The target is a CsbD-like domain-containing protein from Alphaproteobacteria. Its site is a helical surface where hydrophobic side chains and exposed glycines lie among charged groups. The binder is a nanobody, numbered sequentially rather than by an antibody scheme. All structures and binding outcomes here are computed predictions, not laboratory measurements.

Target sequence: MNALDDLKADLVKLRGEAEVQVHLATMEAKQEWGNIEAKWNRFVAEAGLHKSGEEIGTALQNLGNELRDAYRRLKKAL

Starting nanobody: QVQLVESGGGVVQTGDSLMLSCTVSGHTFILLDMGWFRQTPRKQREFVAAINSASSLTIYGNSVKGRFTVSRDNAKNMVYLRMNSLKPEDTAVYFCAVITGGLAKASDESYVSYWGQGTQVTVSS

A model of the two together, with the target as the first chain:
Amino acid sequence: MNALDDLKADLVKLRGEAEVQVHLATMEAKQEWGNIEAKWNRFVAEAGLHKSGEEIGTALQNLGNELRDAYRRLKKAL
Amino acid sequence: QVQLVESGGGVVQTGDSLMLSCTVSGHTFILLDMGWFRQTPRKQREFVAAINSASSLTIYGNSVKGRFTVSRDNAKNMVYLRMNSLKPEDTAVYFCAVITGGLAKASDESYVSYWGQGTQVTVSS
Repeated sequence: MNALDDLKADLVKLRGEAEVQVHLATMEAKQEWGNIEAKWNRFVAEAGLHKSGEEIGTALQNLGNELRDAYRRLKKAL
Repeated sequence: QVQLVESGGGVVQTGDSLMLSCTVSGHTFILLDMGWFRQTPRKQREFVAAINSASSLTIYGNSVKGRFTVSRDNAKNMVYLRMNSLKPEDTAVYFCAVITGGLAKASDESYVSYWGQGTQVTVSS
């Protein structure tokens, strides 16, 4: 499994866990979720443009790392 | 670029079960939140069900809750809608959809980025 596939799986797991908690949470958590989801949508779009066999670029890796940190922080705050 | 193709529609009787399938093209399927909507000639398009990319959360429209189940198979790039205890009011064209903004936005069709062509379900009394 390449670096992008690993990142996809990690983010899907973290996002899925955070979404369950947010679904049960207050409006403040839902607002922060919305902000993170904008970055998620960019990640999905950029991942869709990624060509098979290419190394993951620095920009896509950085966006993925920002998302990982954001979901982890949100989960901890809930 | 994502393409969605629904199948499994048909004519059934009140009380029957039916399973719809949606084949989703592309390598990003595991990232996508997926939903089902339905349309009748007389009403606005209605939210039916949604499932997030992780399969950790599902939500349903009130009129189908308890009767319909949404699921996915990431290995096959497939989304399913199992419809039990069908009623004449379930008669509609059913659309597979890709949702942006998470499941909190799933019932708002302005957050749908891709639609399938639809499959007709007709429930006779």

In the starting model, the binder's CDR1 loop sets L31 against target K8, W40, F43 and V44, while its D33 forms a salt bridge with target R15. CDR2 lies along the target's V12 to H23 stretch, and the CDR3 backbone hydrogen-bonds to target E19 and E37. Each design makes substitutions in the baseline, the best nanobody so far.

## Design 1

Upon T28→F + L31→Y + L57→Q, the complex is predicted to form far less readily. No reliable pose emerges, so the new contacts are unknown. Binder L31 fills a largely hydrophobic patch that may not accept a larger, hydroxyl-bearing ring, though either accompanying substitution could be responsible.

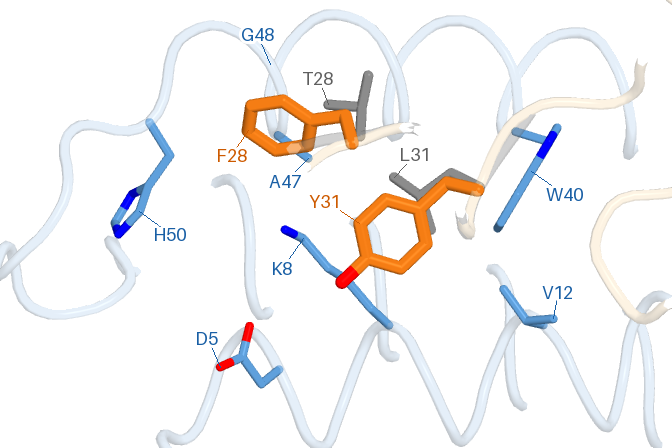
L31→Y and T28→F, overlaid on the earlier pose near target K8, W40 and A47, with old side chains gray, new ones orange and target residues blue. Only one of the repeated predictions is pictured each time, with dashes for its possible hydrogen bonds; the text follows the consensus of the predictions, so the two can differ.

## Design 2

Under S53→L + A54→G + A104→P, predicted affinity goes down sharply. In CDR2, leucine 53 gains packing on target V12 and W40 but cannot keep serine's hydrogen bond to target R15. Glycine 54 only grazes target V12, and proline 104 remains marginal. Added hydrophobic contact may be poor compensation for a lost polar partner.

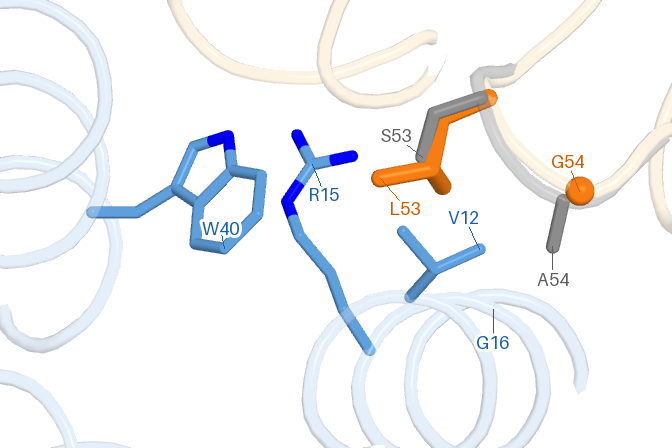
S53→L and A54→G near target V12, R15 and W40.

## Design 3

T28→I + A104→S + S113→D is expected to leave the strength of the complex about unchanged. Isoleucine 28 packs against target A47 and G48, which threonine only brushes, while the two CDR3 positions make little or no contact before or after. These peripheral changes bring no net gain and are not kept.

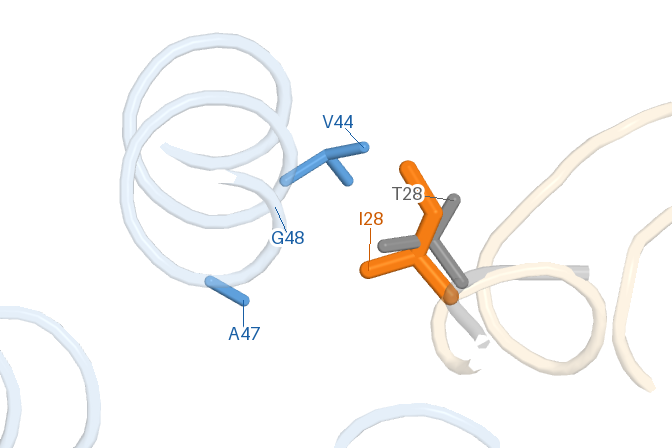
T28→I near target V44, A47 and G48.

## Design 4

Computationally, the binder carrying H27→L + L32→M + G102→K binds very unfavorably compared with the baseline. Methionine 32 gains packing on target V44, but leucine 27 cannot reproduce histidine's hydrogen bond to the target A47 backbone. The CDR3 backbone also loses its bonds to target E37 and E19, perhaps because the loop needs glycine's conformational freedom at 102.

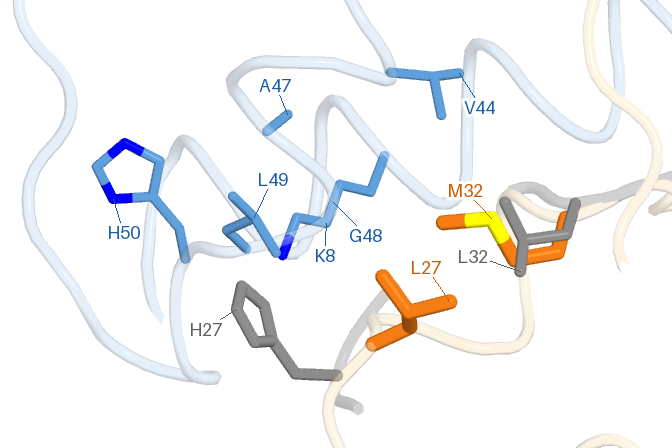
H27→L and L32→M near target V44, A47 and G48.

## Design 5

In silico, the L31→E + L57→D + G102→S variant's affinity declines steeply relative to the baseline, and the model finds no dependable pose. Both new carboxylates have plausible liabilities: one replaces the leucine against target W40 and F43, and the other the leucine beside the already negative target E19.

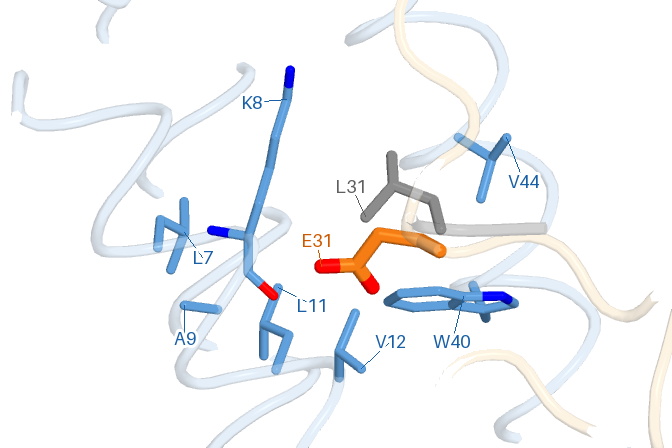
L31→E, overlaid on the earlier pose near target K8, W40 and V44.

## Design 6

S53→R + L57→K + G102→Q pushes predicted binding far downward, leaving the nanobody without a settled placement. Arginine 53 would bring positive charge toward target R15, where serine offers a hydrogen bond. Repulsion is one possible cause, and the loss of the binder's G102 is another.

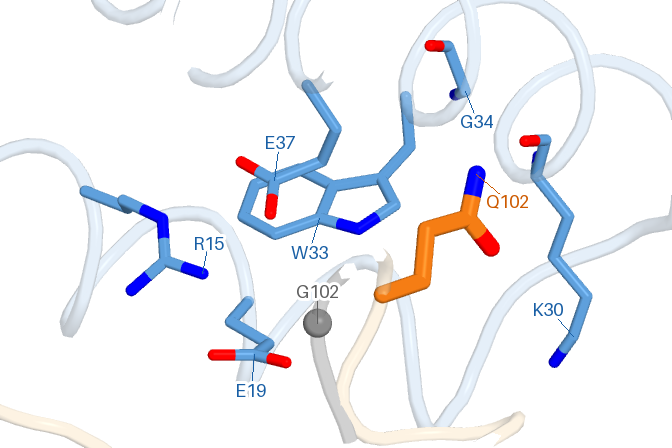
G102→Q, overlaid on the earlier pose near target E19, W33 and E37.

## Design 7

Upon D33→G + N52→D + G101→R, the modelled complex forms much less readily and has no trustworthy geometry. The substitutions remove the salt bridge to target R15 and turn a hydrogen-bonding partner of target E19 into a like charge. Any attraction between arginine 101 and target E37 appears insufficient to compensate.

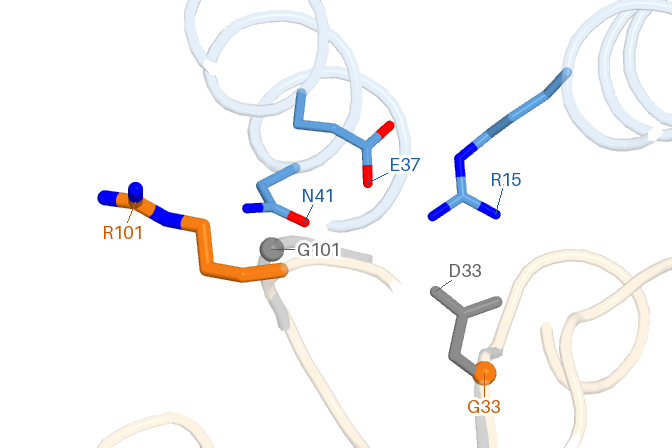
G101→R and D33→G with target R15, E37 and N41.

## Design 8

Under S53→N + G101→F + L103→V, predicted affinity goes up, and this design becomes the baseline. Asparagine 53 keeps the hydrogen bond to target R15 while adding packing on target V12. In CDR3, phenylalanine 101 covers target G34, E37 and A38, and its backbone bonds to target W33. Small residues such as glycine and alanine leave room for a ring to lie against a helix.

Valine 103 gives up leucine's packing on target E19 but preserves the backbone bond, and binder N52 now packs there. Binder A54 and S56 lose some packing. The gain belongs to the three substitutions together.

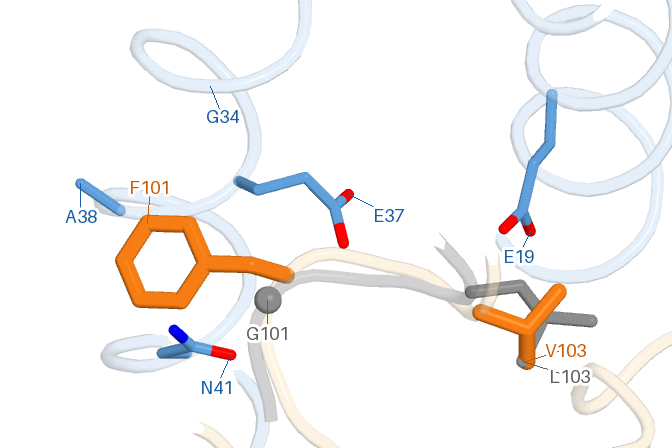
G101→F and L103→V near target E19, G34, E37 and A38.

## Design 9

T28→P + L57→Y + F101→W is expected to strengthen the complex, and all three are carried into a new baseline. Proline 28 rests on target G48 and may stiffen CDR1, where binder H27 shifts its hydrogen bond from the backbone of target A47 to that of V44.

Tyrosine 57 packs on target H23, a suitable partner for an aromatic ring, but loses leucine's contact with target E19. Tryptophan 101 keeps target E37 and A38 while losing the G34 packing and W33 bond. The contacts alone do not clearly explain the improvement.

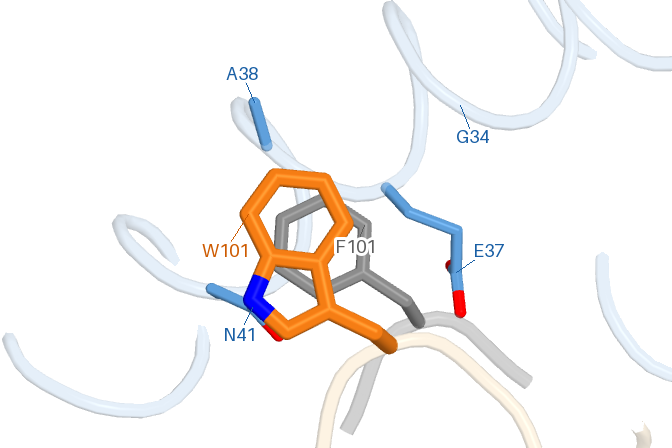
F101→W near target G34, E37 and A38.

## Design 10

Computationally, the N52→G + S56→R + Y57→F binder compares very unfavorably with the baseline. Glycine 52 abandons target E19, and arginine 56 still packs on target G16 but loses serine's hydrogen bond to its backbone. Phenylalanine 57 reaches both target E19 and H23, so the missing CDR2 hydrogen bonds are the likelier cause.

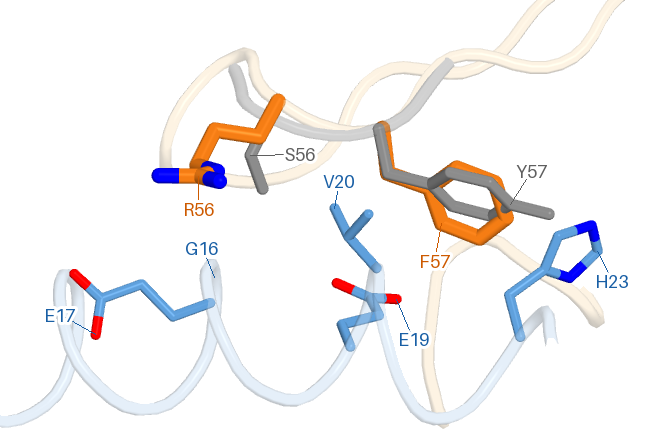
Y57→F and S56→R near target G16, E19 and H23.

## Design 11

In silico, the N53→S + Y57→G + W101→G variant's affinity declines relative to the baseline. Serine 53 holds target R15 but releases V12. The glycines give up the ring packing on target H23, E37 and A38, and binder G102 loses its backbone bond to target E37. This is consistent with the larger side chains contributing useful contact surface.

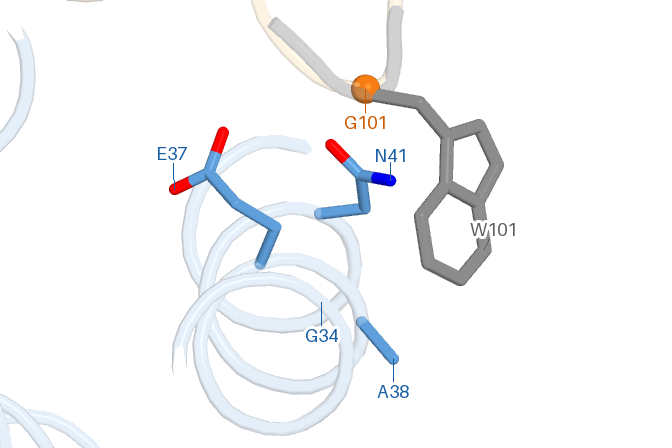
W101→G near target E37, A38 and N41.

## Design 12

L31→D + N52→Y + S56→L drives predicted binding steeply downward, and no credible pose remains. Aspartate would be costly to bury against target W40 and F43. The other substitutions put bulky groups where compact polar side chains bond to target E19 and G16.

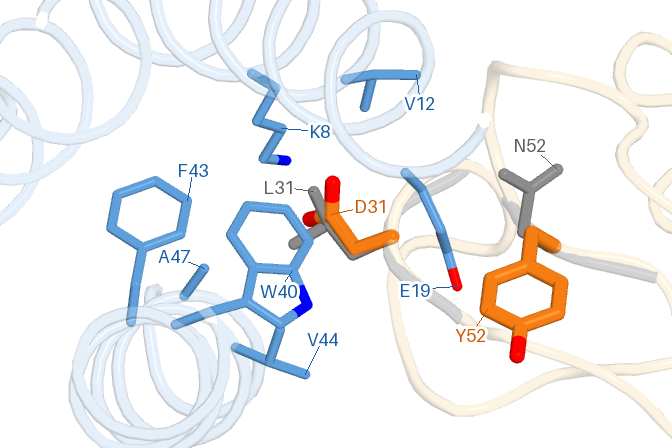
L31→D and N52→Y, overlaid on the earlier pose near target E19, W40 and F43.

## Design 13

Upon D33→N + N53→Q + Y57→R, the complex is predicted to form far less readily, with no well-defined arrangement. Asparagine resembles aspartate in shape but cannot form a salt bridge with target R15, suggesting that charge matters at binder position 33. A longer amide at 53 and the lost ring at 57 may also contribute.

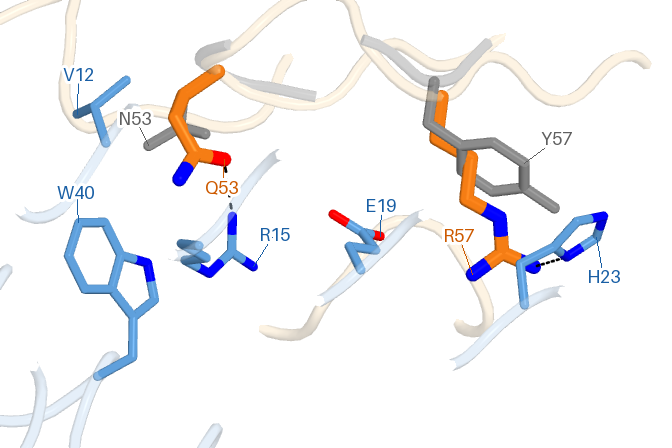
N53→Q and Y57→R with target V12, R15 and H23.

## Design 14

Under P28→S + N52→K + S56→T, computed affinity drops sharply. Serine 28 gains a hydrogen bond to target K8, and lysine 52 a salt bridge to target E19, but the lysine also approaches the positive target R15. Threonine 56 loses hold of target G16, and binder W101 and G102 lose their contacts with target E37. The new polar pairs seem to come at the expense of the surrounding fit.

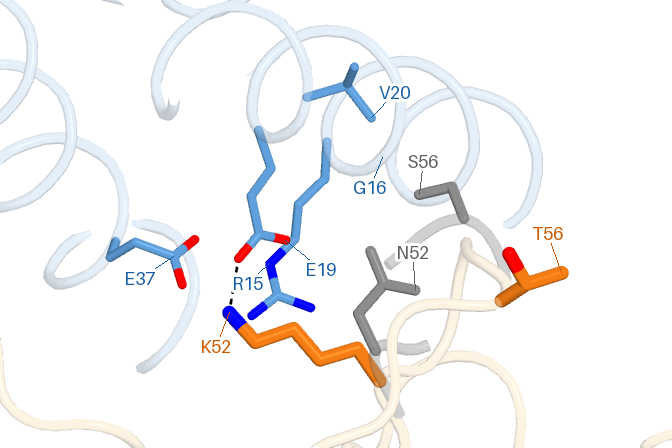
N52→K and S56→T near target R15, G16 and E19.

## Design 15

I30→L + S56→M + Y57→H is expected to weaken the complex greatly. Packing is plentiful: leucine 30 meets target V12, methionine 56 meets target G16 and E17, and histidine 57 meets target E19 and H23. However, methionine cannot make serine's hydrogen bond to target G16, and binder N52 loses its packing on target E19, which may outweigh those gains.

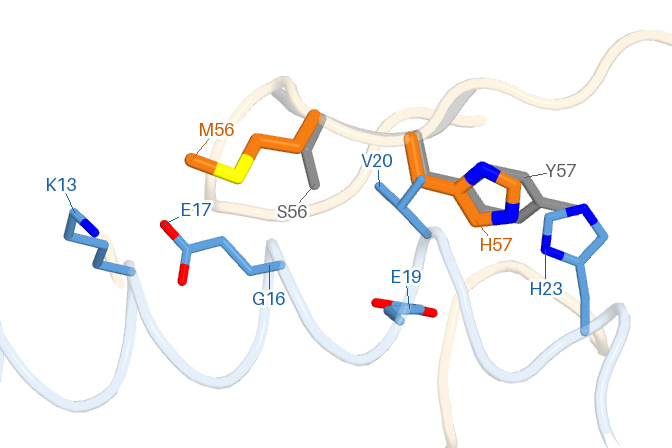
S56→M and Y57→H near target G16, E17, E19 and H23.

## Design 16

Computationally, the binder carrying P28→L + L32→R + Y57→E fares far worse than the baseline and cannot be placed with confidence. Binder L32 only skims target V44, so arginine there might disturb the loop itself. Glutamate 57 replaces the ring on target H23 with a negative charge near target E19.

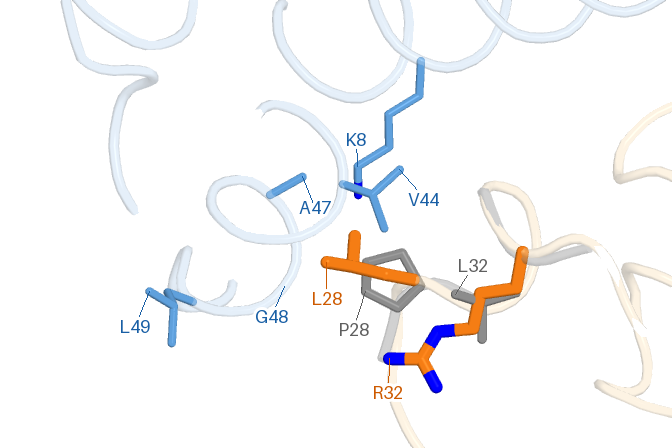
P28→L and L32→R, overlaid on the earlier pose near target V44, A47 and G48.

## Design 17

In silico, the L32→V + D33→S + S56→R variant's affinity falls far below the baseline's, without a reliable pose. The substitutions remove both the charge that pairs with target R15 and the hydroxyl that bonds to target G16. Their separate costs cannot be distinguished.

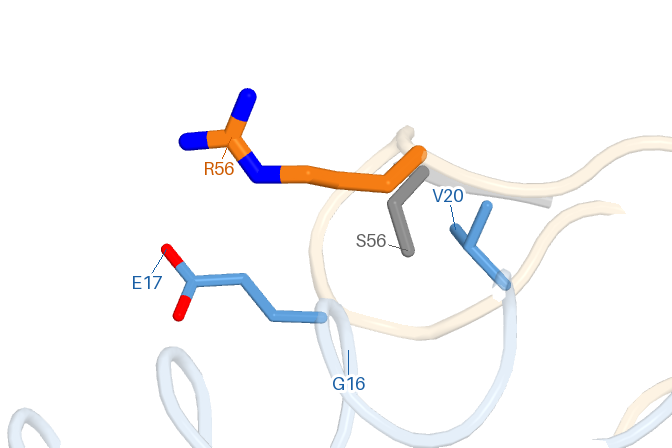
S56→R with target G16, E17 and V20.

## Design 18

N52→R + Y57→T + V103→S pushes predicted binding strongly downward. Arginine 52 forms salt bridges with target E19 and E37 but, like lysine, sits near target R15. Threonine 57 leaves target H23, and the backbone bond from position 103 to target E19 disappears, as does binder S56's bond to target G16. Again, new salt bridges appear unable to offset a disturbed interface.

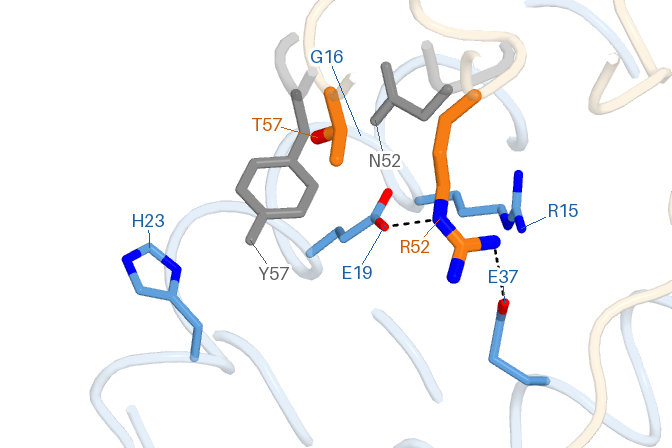
N52→R and Y57→T near target R15, E19, H23 and E37.

## What the target favors

The best nanobody is design 9, which carries T28→P + S53→N + L57→Y + G101→W + L103→V. It has a confidently modelled interface and is predicted to bind far better than the starting design.

Final nanobody: QVQLVESGGGVVQTGDSLMLSCTVSGHPFILLDMGWFRQTPRKQREFVAAINNASSYTIYGNSVKGRFTVSRDNAKNMVYLRMNSLKPEDTAVYFCAVITWGVAKASDESYVSYWGQGTQVTVSS

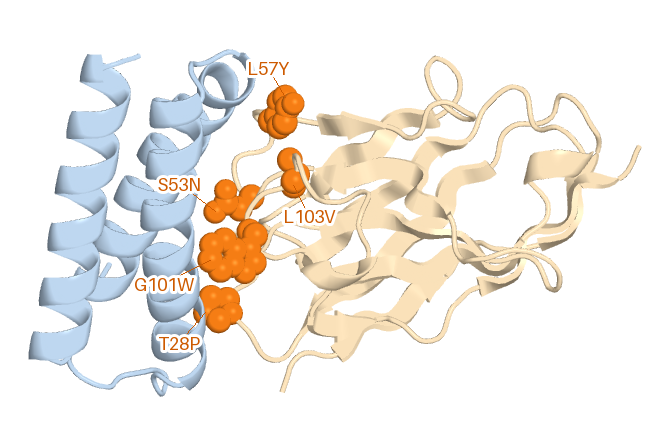
The whole final complex, with the target pale blue, the binder pale orange and side chains that differ from the start as orange spheres.

Because substitutions always come in groups, preferences at single positions are inferences. In CDR1, the predictions favor leucine at 31 against the target's W40, F43 and V44 patch, and aspartate at 33 opposite target R15. Every design replacing either loses a reliable pose. Binder H27 bonds to the target backbone, and proline suits the edge at 28.

In CDR2, they favor compact polar side chains: N52 for target E19, N53 for target R15 and V12, and S56 for the target G16 backbone. Aromatic rings fit at binder 57, against target H23, and at 101 in CDR3, over target E37 and A38. Beside that ring, binder G102 and V103 present their backbone to target E37 and E19.

The predictions disfavor charge or a bulky ring at binder position 31, a neutral residue at 33, long positive side chains near target R15, and larger residues at 56 or 102. Added packing accompanies improved predicted binding where the central salt bridge and the CDR2 hydrogen bonds survive.